Reshaping a nanobody against a phage HTH_XRE domain protein

The surface covered by the nanobody was mostly helical. It lay on an HTH_XRE domain containing protein from an uncultured Caudovirales phage, where a helix near the C-terminus and part of another near the N-terminus presented leucines, tyrosines and an isoleucine among charged residues.

Target sequence: MRLSNAVGDTIRLLRTDRSLTLREVSERSKVSLGHLSEIEMGKKNASNEVLEAIAVGLDLSTTELIGEVHDYLKIYDYLKEN

Starting nanobody: QVQLVESGGGLVQAGGSLRLSCAASGYIGSIIAMGWFRQAPGKEREGVAAMSSNGTITLYADSVKGRFTISRDKGKNTVYLQMDSLKPEDTATYYCAALLLGDDGGYSTQWGQGTQVTVSS

All structures and all effects of mutation were computed by prediction, not measured. Residues are numbered sequentially along each chain, not by an antibody scheme.

In the starting design, which served as the first lead, CDR2 residues A50, T56, I57 and L59 together covered target L13, L14, Y72, I75, Y76 and L79, while binder N54 hydrogen-bonded to target E68. A33 in CDR1 met target I75, and L99 and Y107 in CDR3 met target Y78 and K74, respectively. Framework residues F37, R45 and W111 gathered around the target's terminal N82.

In round 1, variant A50R+I57V+Y107W was predicted to be strongly affinity-lowering. It could not be placed on the target with confidence, so its contacts were unknown. Binder A50 had rested against target L79, where a long, charged arginine would plausibly fit poorly. However, the shorter valine at 57 and the larger ring at 107 came with it, so no single mutation could be blamed.

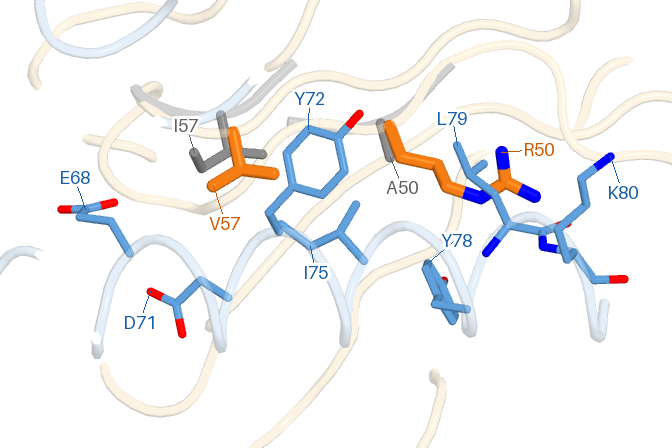
I57V and A50R, laid onto the earlier pose near target Y72, I75, Y78 and L79, with old side chains gray, new ones orange and target residues blue. Dashes in these pictures mark polar contacts in a single prediction; the text goes by what most predictions agree on, which may be fewer bonds.

Carrying A50N+L59M+L99E in round 2, the binder was severely impaired in predicted binding relative to the current lead. Again no reliable pose emerged. The original residues had lain against target Y72, I75, Y76, Y78 and L79. Burying an amide or a carboxylate on such a hydrophobic surface may have been costly, though the three effects were not separated.

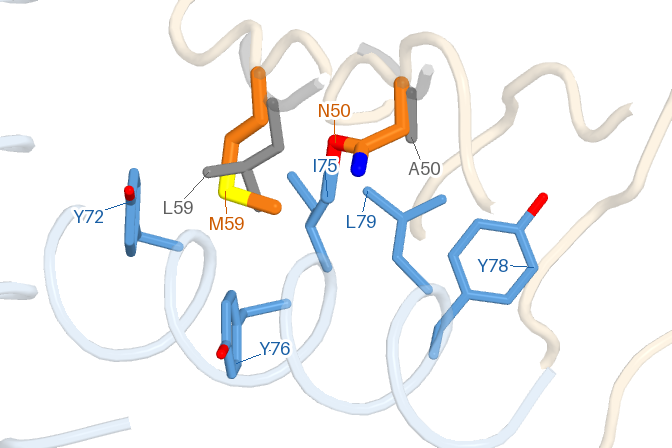
L59M and A50N beside target Y72, I75, Y76, Y78 and L79.

In round 3, T56I outperformed the current lead in the prediction. Threonine at this CDR2 position had contacted target L14, whereas isoleucine also reached L13 and D17. Trading a hydroxyl for more hydrocarbon probably suited the two leucines. T56I was carried forward.

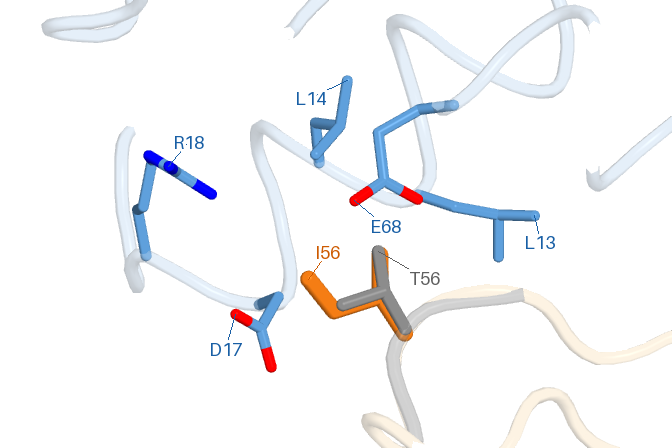
T56I beside target L13, L14 and D17.

The round 4 variant, N54F+A98Y+Y107W, was computed to lower affinity sharply. Binder F54 made no stable contact where asparagine had hydrogen-bonded to target E68. In CDR3, Y98 only grazed target Y78, as alanine had, and W107 stayed on target K74. Binder A33 shifted from target I75 to Y78, and binder S52 met I75, suggesting that the added bulk had collectively disturbed the fit.

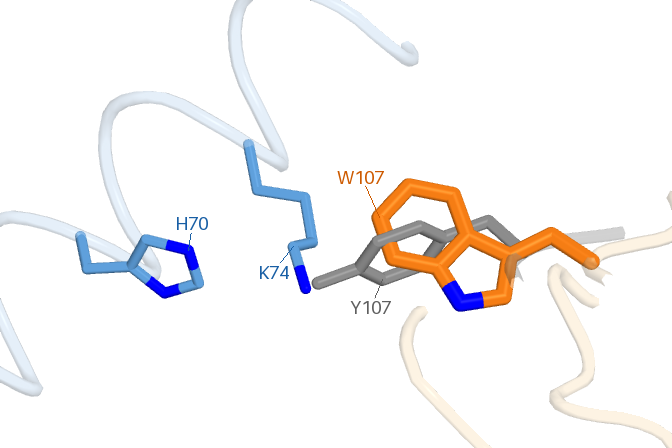
Y107W beside target H70 and K74.

With L59F in round 5, modelled binding was much weaker than in the current lead. Phenylalanine kept the leucine's contacts with target Y72, I75 and Y76 and added L79, so the contacts alone did not explain the loss. A rigid ring may have fitted this patch less well than a branched aliphatic chain. Touching more residues did not guarantee a better design.

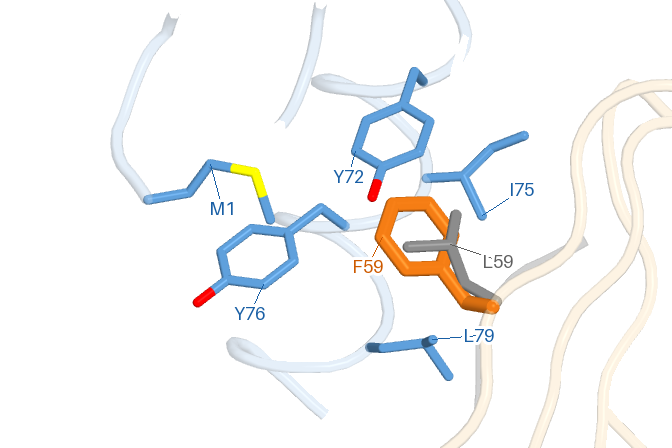
L59F among target Y72, I75, Y76 and L79.

In round 6, I32F surpassed the current lead in predicted binding. Isoleucine at this CDR1 position had only brushed target K74, but phenylalanine lay against D71, K74 and I75. Here the ring apparently filled available space along the helix, whereas at position 59 it had replaced a side chain that was already well engaged. I32F joined T56I in the lead.

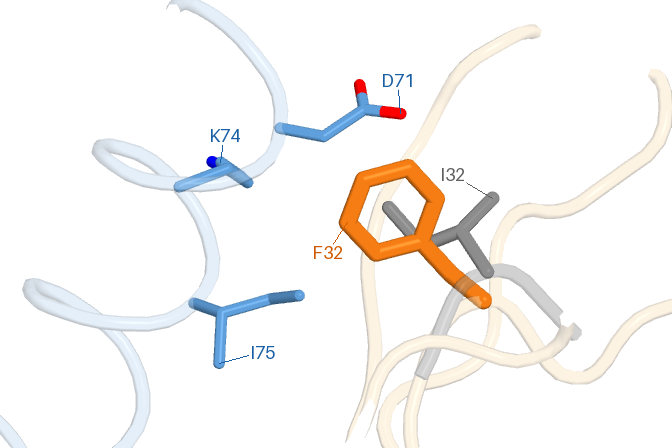
I32F beside target D71, K74 and I75.

Variant Y107F, in round 7, was predicted to preserve affinity. Both rings rested on target K74, which suggested that the tyrosine hydroxyl contributed little. The lead kept its tyrosine.

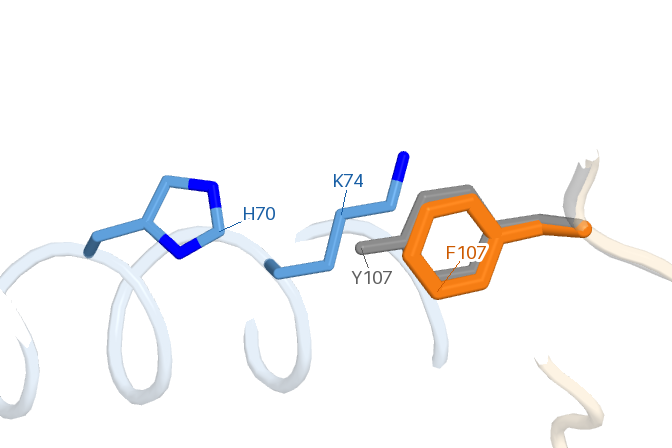
Y107F beside target H70 and K74.

Carrying G106R in round 8, the binder was essentially unchanged in computed binding. Neither residue at this CDR3 position held a contact with the target, so the new charge had no evident partner. It was not kept.

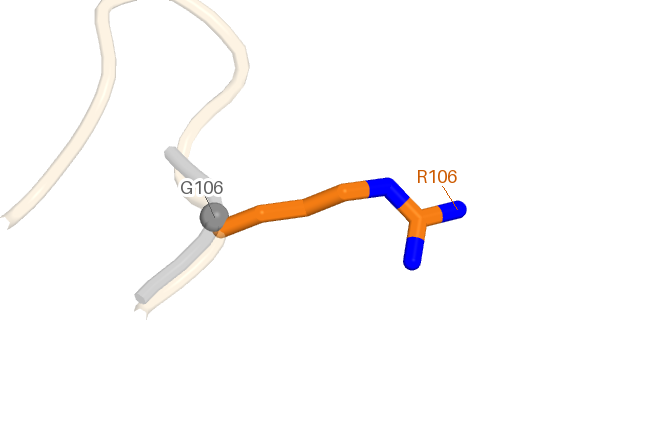
G106R, with no target residue near enough to be drawn.

In round 9, N54D roughly matched the current lead in the prediction and was not adopted. By then binder N54 only skimmed target E68, and aspartate placed a like charge nearby. Any repulsion seemed to matter little, perhaps because the pair was so loosely engaged.

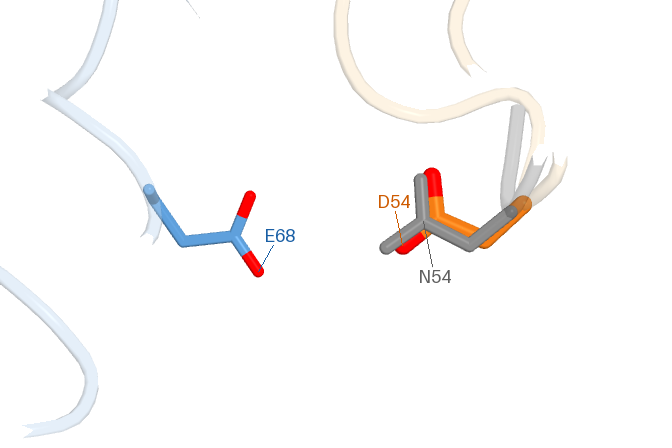
N54D beside target E68.

Round 10's Y107D was modelled as affinity-preserving. A salt bridge to target K74 replaced the ring's packing, while binder A50 lost a contact with target Y78. The charge pair may merely have made up for what was lost, and the lead stayed as it was.

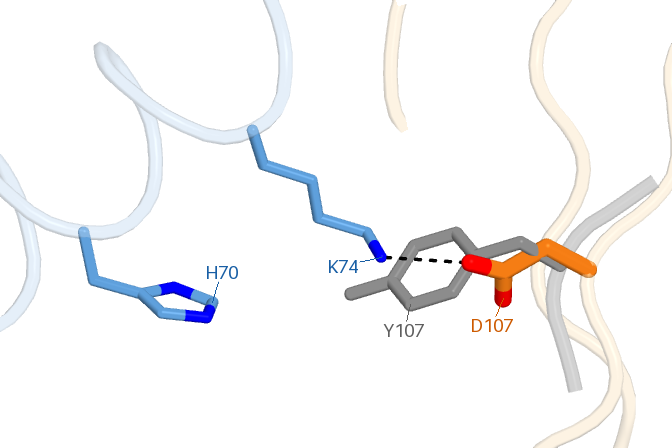
Y107D beside target H70 and K74.

With Y107T in round 11, expected binding remained about that of the current lead, which was retained. The small threonine scarcely reached target K74, implying that close packing from this position was dispensable.

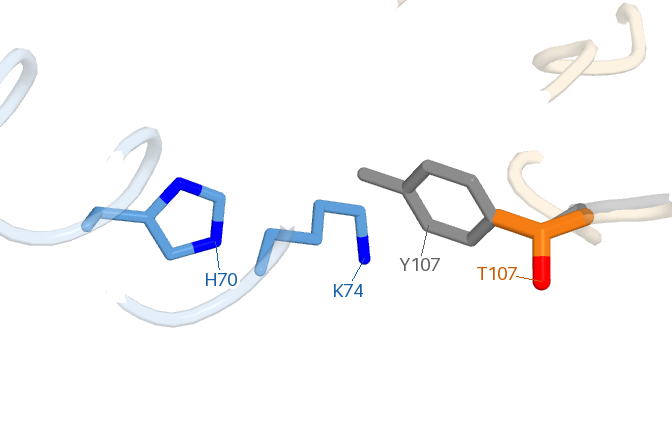
Y107T beside target H70 and K74.

In round 12, L101K stood level with the current lead in predicted binding. Neither leucine nor lysine at this CDR3 position engaged the target consistently, which probably accounted for the indifference. Leucine remained.

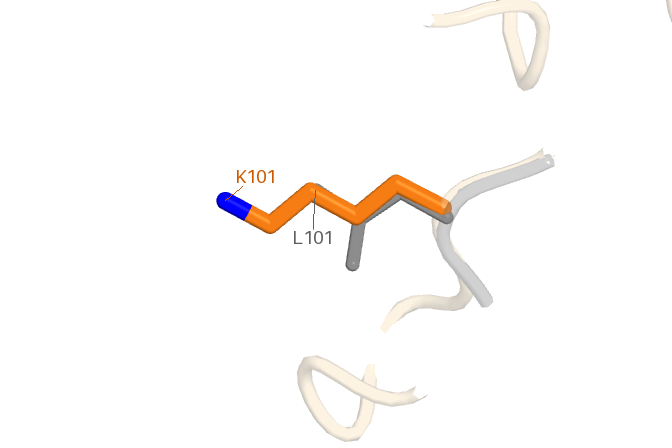
L101K, with no target residue close enough to show.

Variant Y107E, in round 13, was computed to leave affinity about the same and was not kept. Like aspartate, glutamate exchanged packing on target K74 for a salt bridge. Exposed salt bridges often yield little net benefit, because both charges are already well solvated by water, and that may have applied here.

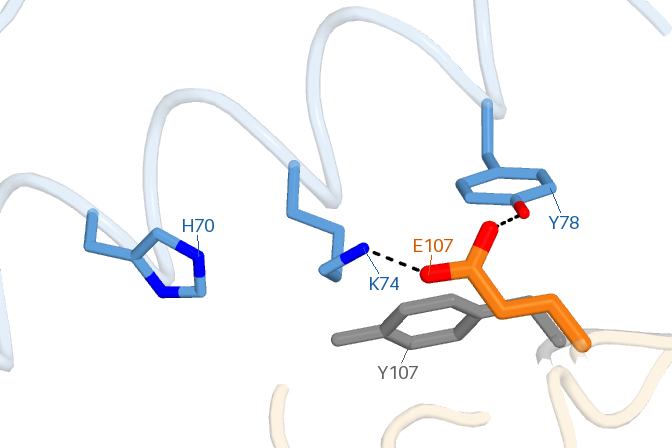
Y107E near target H70, K74 and Y78.

Carrying G29D+G102D+Y107F in round 14, the binder showed little change in modelled binding. Positions 29 in CDR1 and 102 in CDR3 had no lasting target contact before or after, and F107 kept a ring on target K74. None of these mutations entered the lead.

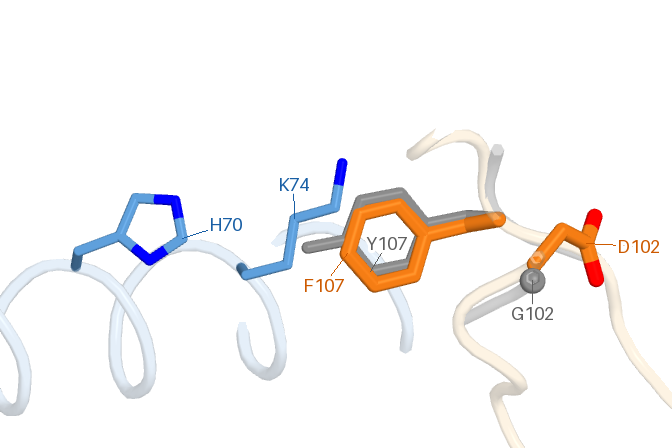
Y107F and G102D, shown with target H70 and K74.

In round 15, G102D+D104L+T109I was predicted to outperform the current lead. Binder T109 had only lightly touched target Y78 and N82, whereas isoleucine packed against both, and binder G35 gained a backbone hydrogen bond to Y78. Positions 102 and 104 made no stable target contact in either form. Better nonpolar packing from I109 was thus a plausible explanation, although T109I was not tested alone. All three CDR3 mutations were carried forward.

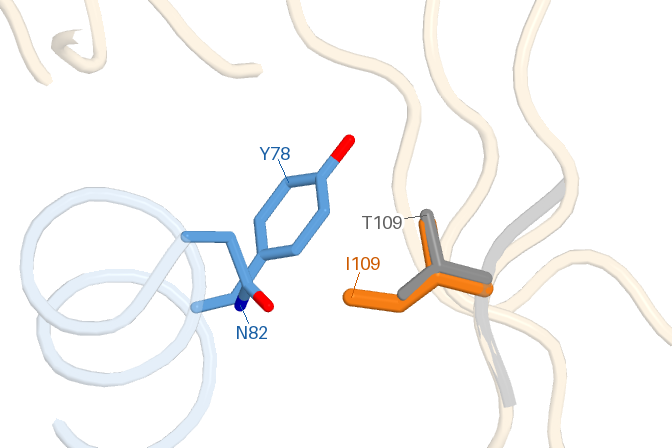
T109I beside target Y78 and N82.

The round 16 variant, I28T+N54D+L101K, was affinity-preserving in the prediction. Binder positions 28 and 101 still had no steady partner, and D54 again sat near the like charge of target E68. Binder I57 traded contact with target L13 for D71, with no apparent net effect. The lead was unchanged.

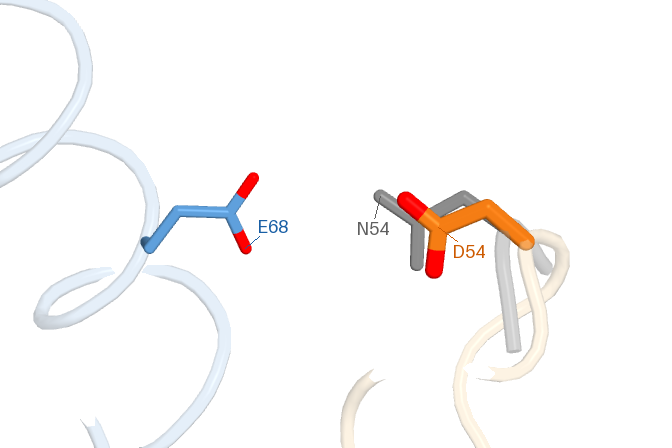
N54D beside target E68.

With M34Y in round 17, computed binding was about equal to that of the current lead. Tyrosine at this CDR1 position only grazed target Y78, as methionine had. New contacts from binder A33 to target Y78 and from binder I57 to target D71 brought no evident advantage, and the mutation was dropped.

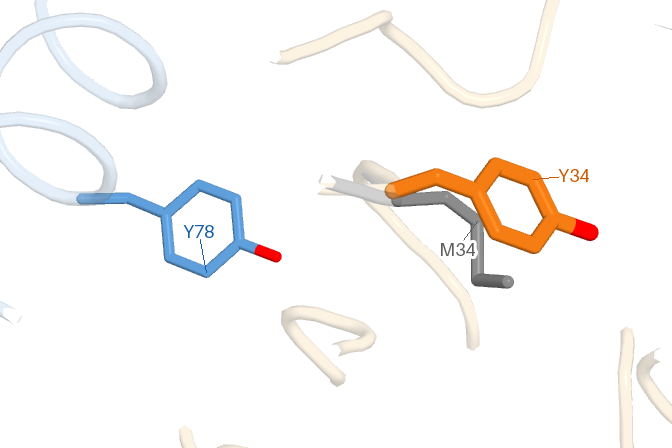
M34Y beside target Y78.

The best design overall was the lead from round 15, I32F+T56I+G102D+D104L+T109I. Its interface was modelled with confidence, and its predicted binding was far better than that of the starting nanobody.

Final sequence: QVQLVESGGGLVQAGGSLRLSCAASGYIGSIFAMGWFRQAPGKEREGVAAMSSNGIITLYADSVKGRFTISRDKGKNTVYLQMDSLKPEDTATYYCAALLLDDLGGYSIQWGQGTQVTVSS

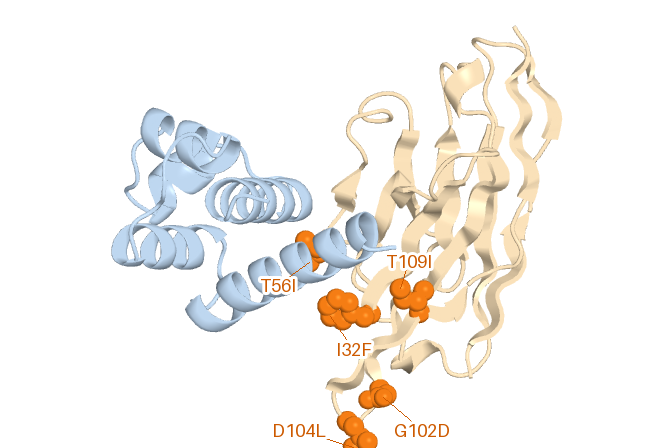
The final complex, with the target pale blue, the binder pale orange and the side chains that differ from the start as orange spheres.

Overall, the predictions favored a binder that preserved its hydrophobic cover of target Y72, I75, Y76, Y78 and L79 and extended it at the edges. That cover came from small binder residues A33 and A50, aliphatic I57, L59 and L99, and aromatic F37. Binder G35 and A97 added backbone hydrogen bonds to target Y78, while binder R45 and W111 held target N82. The favored extensions were an aromatic ring at binder position 32 against target D71, K74 and I75, an isoleucine at 56 against target L14 and D17 and, less certainly, an isoleucine at 109 against target Y78 and N82.

Binder position 107 accepted phenylalanine, threonine or an acidic residue, and neither salt bridges to target K74 nor single charges added away from the interface offered a predicted gain. The predictions disfavored phenylalanine at 59, along with the combinations that put polar or charged residues at 50 and 99 or bulky rings at 54, 98 and 107 together.